Client: How can a nanobody grip a surface where small nonpolar patches lie among charged side chains that prefer water? The target is a YCII-related domain-containing protein.

Target sequence: MFIVLLKYSAPLEQIDYALPDHRAWVEKQYERGLFLASGRQVPRVGGVIITRPMPRGKLEALLATDPWAEQKLVKYEICEFEATRTAPELMKLNEAVLQG

Starting nanobody: QVQLQESGGGLVQPGGSLRLSCAASGFTVGSSQMSWVRQAPGEGREWVSTIEPNTPTTYYADSVEGRFTIARDNVKNTLYLLMDSLKSDDTAVYYCARIDGRDRLFLILYWGQGTQVTVSS

Co-folded model of the target and the binder:
């Protein structure tokens, strides 16, 4: 699984101008079942995306299609982790249960 | 200077096949993460396929898996996308991309100019 931190690297005005396109891009990833959760950081300095397990190279290629990435408005930090403990409702994400 | 040049697009009937090429200069395709990305008219960019550096490991979007094959030729420093069983939904400009995110702080994006694929009956 991945935690992706988006850090704003442009004025909020430019971030907000492209925000509708960014939101449309995010919705497509939910429709494809790739994103689990996402939201704005508090305070408003960036965003957070939590993804399903996938190859890191696939995630990087996917993020490159974000309108914010195309316009160089944000920086990405990608943290990969193996979900070995989950809440019961998230059991199908638990890689320790799947590994055996 | 990193440069990517796509070619091989064209008009094709549904069920047809095409092979796209991406000639690269300024870097080595075999040691880079390379991807194909496409953009249909009025749409955002969509990831299609990725090939990992230094291995034969490949990944495909669900919409193209089983129909498209990504490959590279390290002697020619060229990336390929072999497209079979083409559908009208595959109509797009196809871009070759080098994506470098290994420092965890930035995705560095290099794109070609794209090649048009049109699937029309």
């Amino acid at each position: 699984m991945f935690i992706v931190l988006l850090k704003y690297s442009a004025p909020l005005e430019q971030i907000d101008y492209a925000l509708p396109d960014h939101r449309a891009w995010v919705e497509k990833q939910y429709e494809r079942g790739l994103f689990l959760a996402s939201g704005r950081q508090v305070p408003r300095v960036g965003g957070v995306i939590i993804t399903r397990p996938m190859p890191r190279g696939k995630l990087e290629a996917l993020l490159a299609t974000d309108p914010w990435a195309e316009q160089k408005l944000v920086k990405y930090e990608i943290c990969e982790f193996e979900a070995t403990r989950t809440a019961p409702e998230l059991m199908k994400l638990n890689e320790a249960v799947l590994q055996g | 200077q990193v440069q990517l040049q796509e070619s091989g697009g064209g008009l094709v009937q549904p069920g047809g096949s095409l092979r796209l090429s991406c000639a690269a200069s300024g870097f080595t395709v075999g040691s880079s993460q390379m991807s194909w990305v496409r953009q249909a008219p009025g749409e955002g960019r969509e990831w299609v396929s990725t090939i990992e550096p230094n291995t034969p490991t490949t990944y495909y979007a669900d919409s193209v898996e089983g129909r498209f094959t990504i490959a590279r030729d390290n002697v020619k420093n060229t990336l390929y996308l072999l497209m079979d069983s083409l559908k009208s939904d595959d109509t797009a400009v196809y871009y070759c991309a080098r994506i470098d995110g290994r420092d965890r702080l930035f995705l560095i994006l290099y794109w070609g100019q794209g090649t048009q694929v049109t699937v029309s009956s």

Consultant: It has to cover those patches without stranding the charges. Here, binder framework residues and the CDR3 loop lie against the target helix around Ala61 and Ala64, and CDR3 also reaches the strand at Tyr76. Numbering is sequential along each chain, not an antibody scheme. All structures and outcomes are computed, not measured. Each mutant is built on the best design so far, the parent.

Client: Is E52H beneficial, detrimental or neutral?

Consultant: Detrimental, by prediction. Binder Glu52 in CDR2 only grazes target Gly57, and the histidine mutant cannot be placed reliably. So light a contact does not explain the loss.

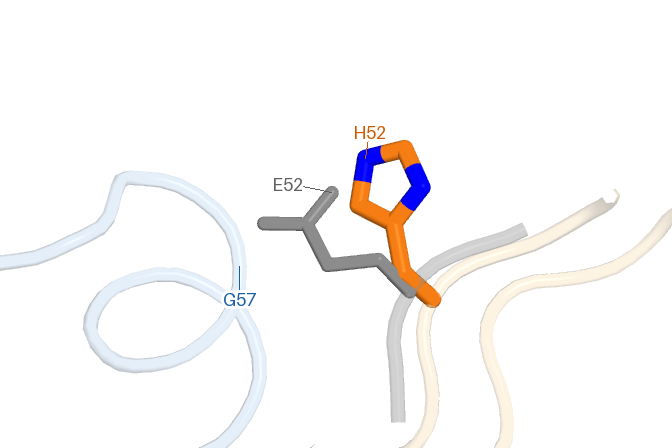
E52H near target Gly57, with the old side chain gray, the new one orange and target residues blue. Dashes in these pictures mark polar contacts in a single prediction; some don't hold up in repeat predictions, and the text doesn't count them.

Client: Could S35R boost binding?

Consultant: No, it is predicted to reduce it. Binder Ser35 in CDR1 just reaches target Ala61, and with arginine no dependable pose emerges. There may be too little room for a long, charged side chain.

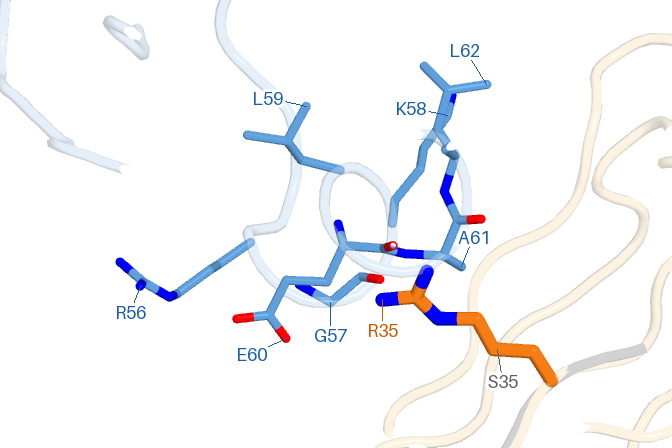
S35R laid onto the parent's pose, beside target Arg56 through Leu62.

Client: Does G101N/R102Y/F106Y bind less well than the parent?

Consultant: Yes, less well in the model. In the parent's CDR3, Gly101 brushes target Arg56 and Glu60, Arg102 brushes target Arg56, and Phe106 rests against target Lys75. The mutant's placement is uncertain, and no single mutation can be blamed.

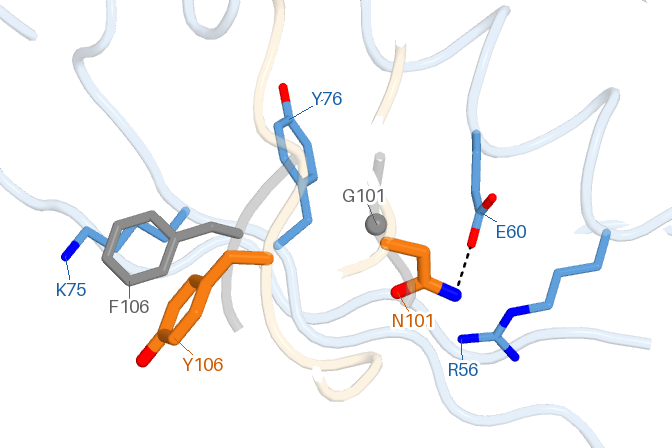
F106Y and G101N with target Arg56, Glu60, Lys75 and Tyr76.

Client: Does F106D reduce affinity?

Consultant: Yes, predicted affinity falls. Aspartate might seem a natural partner for target Lys75, but no convincing complex forms. The ring probably offers packing along the lysine's hydrocarbon stem that a short carboxylate cannot replace.

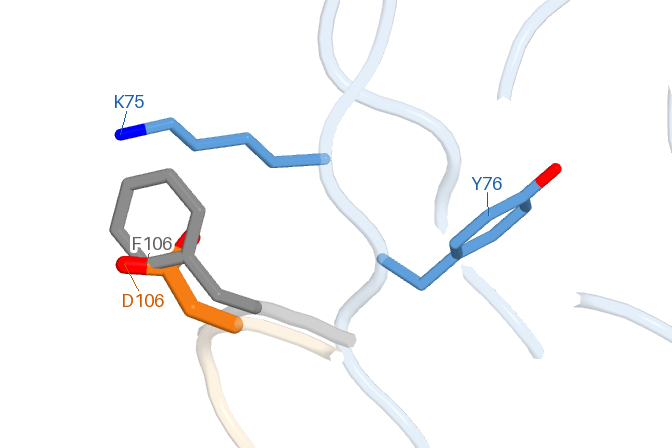
F106D with target Lys75 and Tyr76.

Client: True or false: Q33L strengthens binding.

Consultant: True, predicted binding improves, and this becomes the parent. Binder Gln33 in CDR1 lies against target Gly57 and hydrogen-bonds to its backbone. Leucine gives up the bond but keeps the packing, suggesting that nonpolar cover suits this flat spot on the helix.

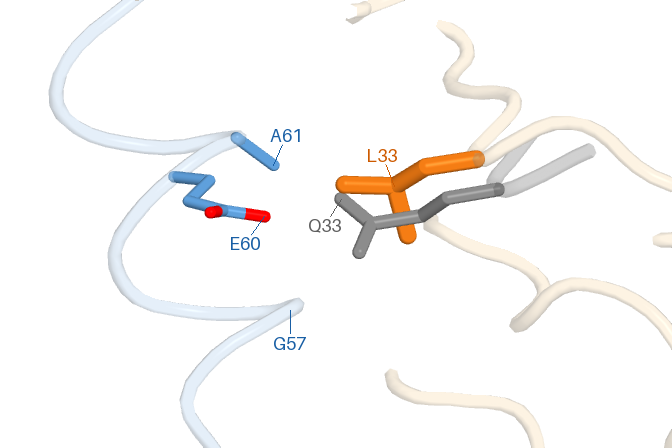
Q33L with target Gly57, Glu60 and Ala61.

Client: Would Y59M/R102T bind any differently from the parent?

Consultant: Yes, far more weakly, by prediction. Binder Tyr59 in CDR2 leans on target Pro55 and Lys58, while binder Arg102 has no consistent partner. The mutant lacks a reliable pose. Losing the ring against proline is a plausible cost, though the two mutations are not separated.

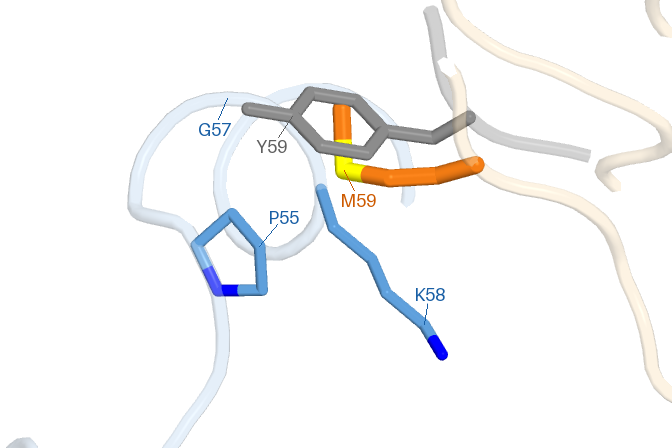
Y59M with target Pro55, Gly57 and Lys58.

Client: Which label fits R102K/L105P/L107I: beneficial, detrimental or neutral?

Consultant: Detrimental, with a large predicted loss. The parent's Leu105 meets target Glu77, and its Leu107 sits among target Glu60, Leu63 and Tyr76, bridging helix and strand. Together the mutations may reshape CDR3, but without a trustworthy pose the cause stays open.

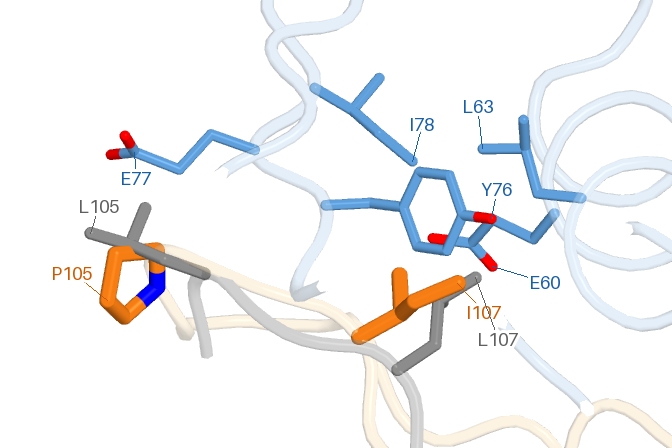
L107I and L105P with target Glu60, Leu63, Tyr76, Glu77 and Ile78.

Client: Could R102S/L105F/L107R boost binding?

Consultant: No, it is expected to reduce binding sharply. The same CDR3 positions change, again with no settled pose. Arginine at 107 would bring charge to where leucine touches target Leu63, a possible penalty, although the other mutations may contribute.

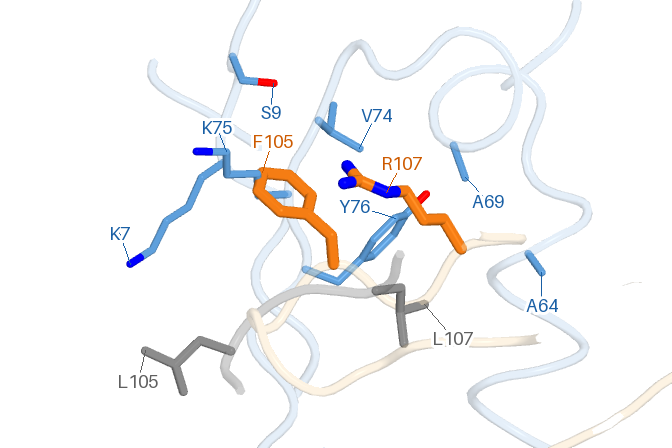
L107R and L105F laid onto the parent's pose, with target residues including Ala64, Ala69, Lys75 and Tyr76.

Client: Does L107I/L109F bind less well than the parent?

Consultant: No, it is predicted to bind better and becomes the parent. Binder Ile107 leaves target Glu60 and Leu63, packs against Tyr76 and Ile78, and forms a backbone-to-backbone hydrogen bond with Tyr76. Binder Phe109 keeps leucine's contacts with target Ala64 and Ala69 and adds Leu63 and Tyr76. The ring seems to fill the space between helix and strand, but credit belongs to the pair. Elsewhere, binder Arg45 gains a salt bridge to target Glu70, while binder Ile99 loses target Ala64.

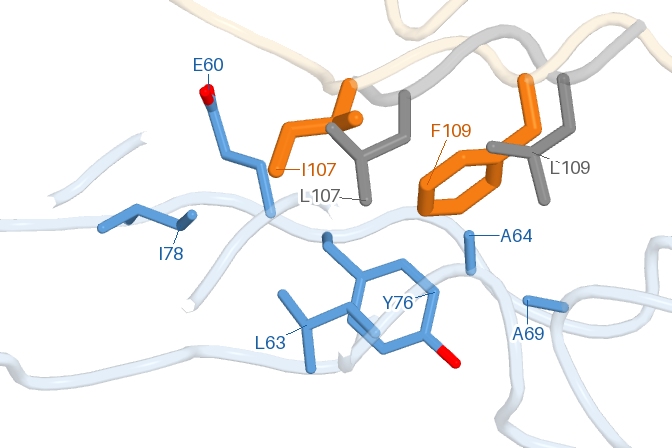
L107I/L109F with target Glu60, Leu63, Ala64, Ala69, Tyr76 and Ile78.

Client: Does S35Y/L105Y reduce affinity?

Consultant: Yes, computed affinity drops greatly. Tyrosines replace a serine near target Ala61 and a leucine against target Glu77, and the complex becomes uncertain. Crowding at binder position 35 would fit the S35R result too.

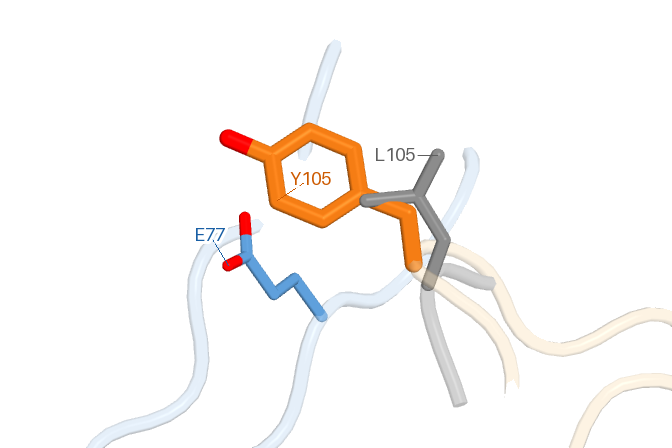
L105Y with target Glu77.

Client: True or false: I107N strengthens binding.

Consultant: False; modelled binding gets much weaker. The pose shifts, and binder residue 107 leaves target Tyr76 and Ile78 to hydrogen-bond with Thr84, Thr86 and Asn94. Those polar bonds do not compensate, which suggests that nonpolar packing helps anchor this loop.

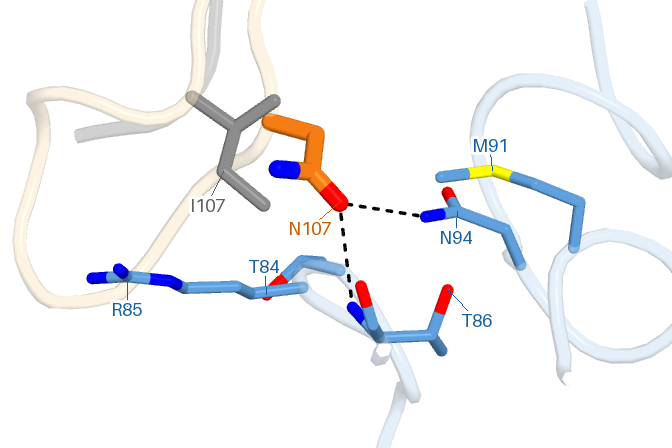
I107N, with the parent laid onto the new pose, near target Thr84, Arg85, Thr86 and Asn94.

Client: Would E52Y make any difference to binding?

Consultant: Yes, it is predicted to bind far more weakly. As with histidine, a ring replaces the glutamate near target Gly57 and no clear pose remains. Bulk or lost negative charge could matter; the contacts cannot say which.

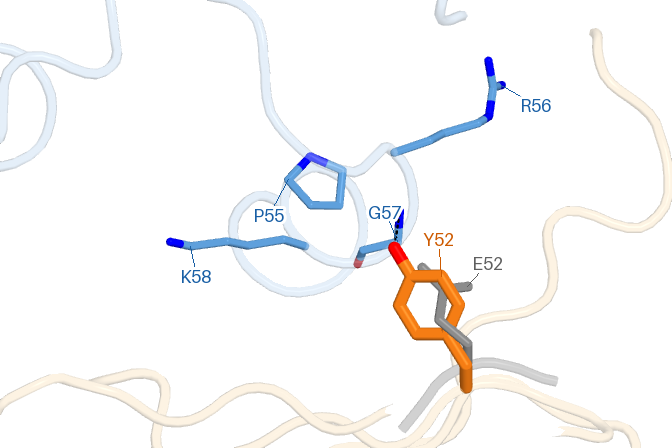
E52Y with target Pro55, Arg56, Gly57 and Lys58.

Client: Choose a label for L33V/I99L: beneficial, detrimental or neutral.

Consultant: Strongly detrimental, in the prediction. Binder Leu33 covers target Gly57 and Glu60, and binder Ile99 covers Glu60 and Ala61. Both replacements stay nonpolar, yet the mutant has no dependable placement, so length and branching probably matter at one position or both.

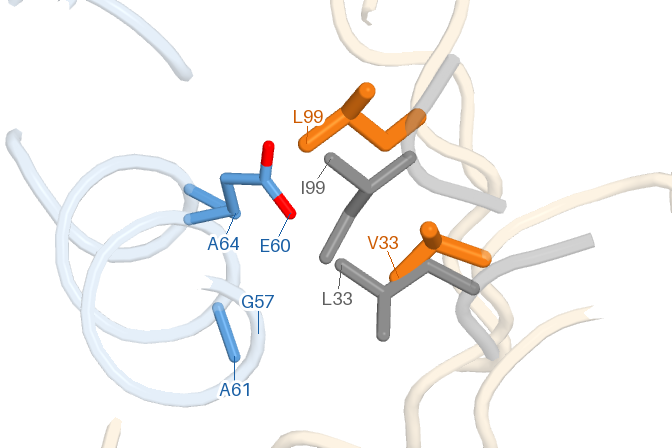
L33V/I99L with target Gly57, Glu60, Ala61 and Ala64.

Client: Could L105P/F109Y boost binding?

Consultant: Yes, a boost is predicted, making this the parent. Binder Pro105 only skims target Tyr76 and Glu77, where leucine packed against Glu77. Binder Tyr109 stays against target Ala64 and Tyr76, trading Leu63 and Ala69 for hydrogen bonds to the backbone of Glu60 and Ala64. Those bonds or a stiffer loop could help. This parent carries both Pro105 and Ile107, so their earlier poor showing evidently depends on context.

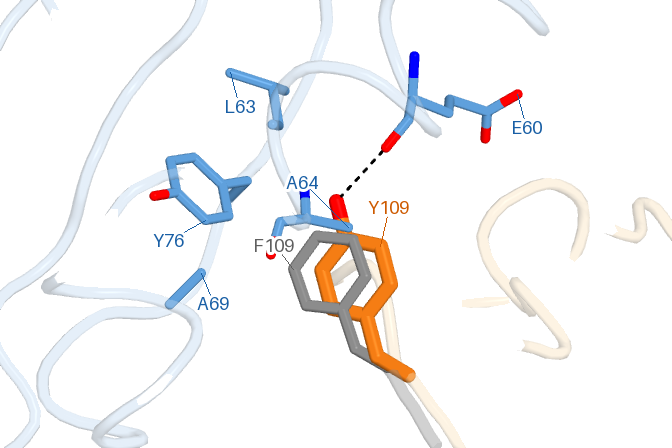
F109Y with target Glu60, Leu63, Ala64, Ala69 and Tyr76.

Client: Does D100L/I107L/Y109F bind less well than the parent?

Consultant: No, it binds better in the model and is carried forward. Binder Leu107 keeps isoleucine's contacts, including the backbone bond, and adds target Leu63. Binder Phe109 gives up tyrosine's hydrogen bonds and regains target Leu63 and Ala69. Binder Trp47 also picks up target Leu62. Neither aspartate nor leucine at binder position 100 makes a lasting contact, so any effect there is presumably indirect. The gain belongs to the set.

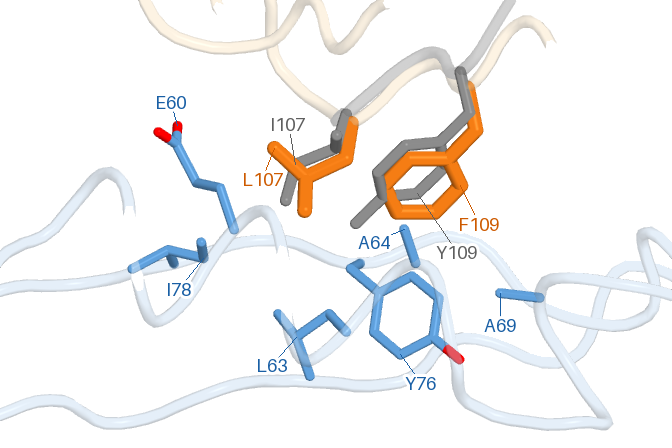
Y109F and I107L with target Glu60, Leu63, Ala64, Ala69, Tyr76 and Ile78.

Client: Does F106R reduce affinity?

Consultant: Yes, it lowers predicted affinity. Binder Phe106 lies along target Lys75, Tyr76 and Glu77. Arginine keeps only Lys75 and puts like charges close together. Since aspartate also fares worse here, lost ring packing is the likely common cause.

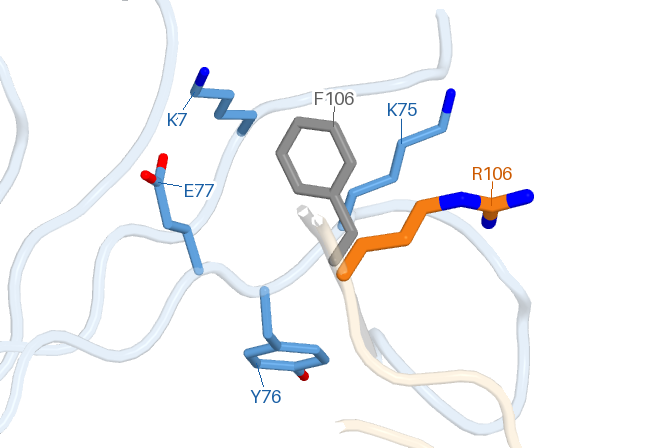
F106R with target Lys7, Lys75, Tyr76 and Glu77.

Client: True or false: E52Y/L107W strengthens binding.

Consultant: False; predicted binding gets far weaker, with no reliable pose. Tryptophan may overfill leucine's place among target Glu60, Leu63, Tyr76 and Ile78. However, E52Y alone is very costly in an earlier parent, so tryptophan's share is unknown.

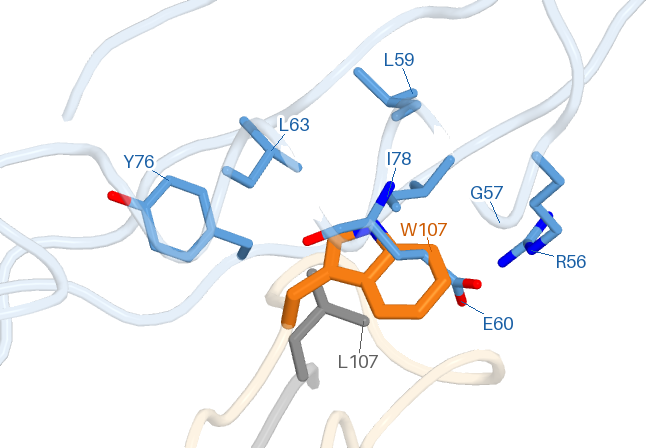
L107W laid onto the parent's pose, with target residues including Glu60, Leu63, Tyr76 and Ile78.

Client: Would L33N/T50K bind any differently from the parent?

Consultant: Yes, much more weakly, as modelled. Binder Asn33 hydrogen-bonds to target Glu60 in place of leucine's packing. In CDR2, binder Lys50 touches target Gly57 as well as threonine's partner, Ala61. Binder Trp111 gains target Ala69 and Glu70, but binder Trp47 loses Leu62, and binder Tyr59 loses Gly57 and Lys58. Burying polar groups against this helix may cost more than it returns.

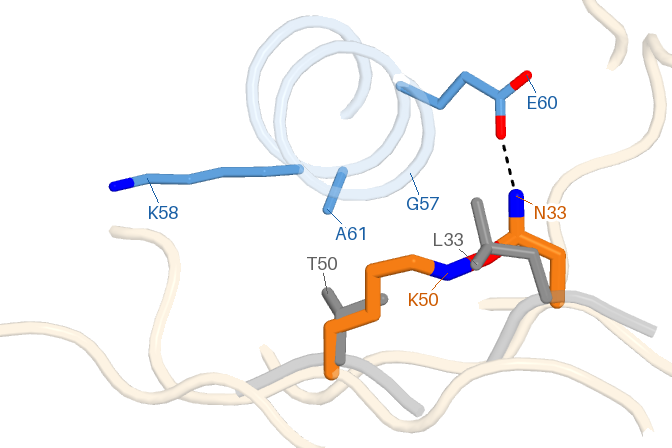
L33N/T50K with target Gly57, Lys58, Glu60 and Ala61.

Client: Which design ranks best overall?

Consultant: The D100L/I107L/Y109F mutant, which differs from the start by Q33L/D100L/L105P/L109F. It is predicted to bind far better than the start, with a confidently modelled interface.

Its sequence: QVQLQESGGGLVQPGGSLRLSCAASGFTVGSSLMSWVRQAPGEGREWVSTIEPNTPTTYYADSVEGRFTIARDNVKNTLYLLMDSLKSDDTAVYYCARILGRDRPFLIFYWGQGTQVTVSS

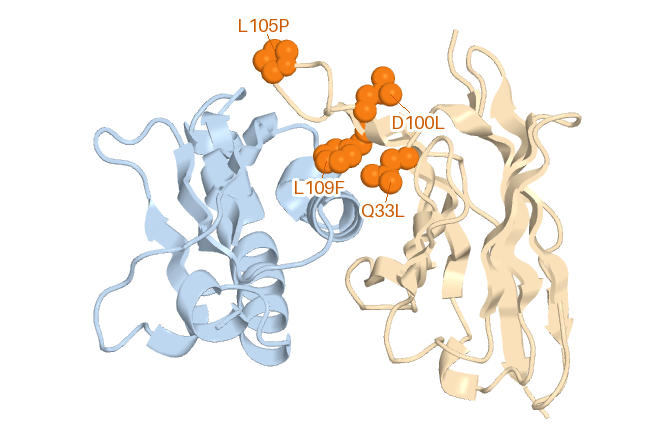
The final complex, with the target pale blue, the binder pale orange and side chains that differ from the start as orange spheres.

Client: So what does this target want from a binder?

Consultant: The predictions favor closely fitted nonpolar side chains across its helix and neighboring strand. In CDR3, that means leucine or isoleucine at 107, with a backbone bond to target Tyr76, an aromatic ring at 109 against target Ala64 and Tyr76, and phenylalanine at 106 along target Lys75 to Glu77.

Along the helix, they favor leucine at 33 over target Gly57, while the best design retains binder Ile99, Tyr59, Trp47, Val37 and Trp111 for packing. Its salt bridges run from binder Arg45 to target Glu70 and from binder Arg102 to target Glu60.

They disfavor bulk at binder position 35, rings in place of Glu52, either charge at 106 and a polar side chain at 107. Polar replacements at 33 and 50 fare poorly as a pair. Here, an extra side-chain hydrogen bond does not reliably repay lost packing.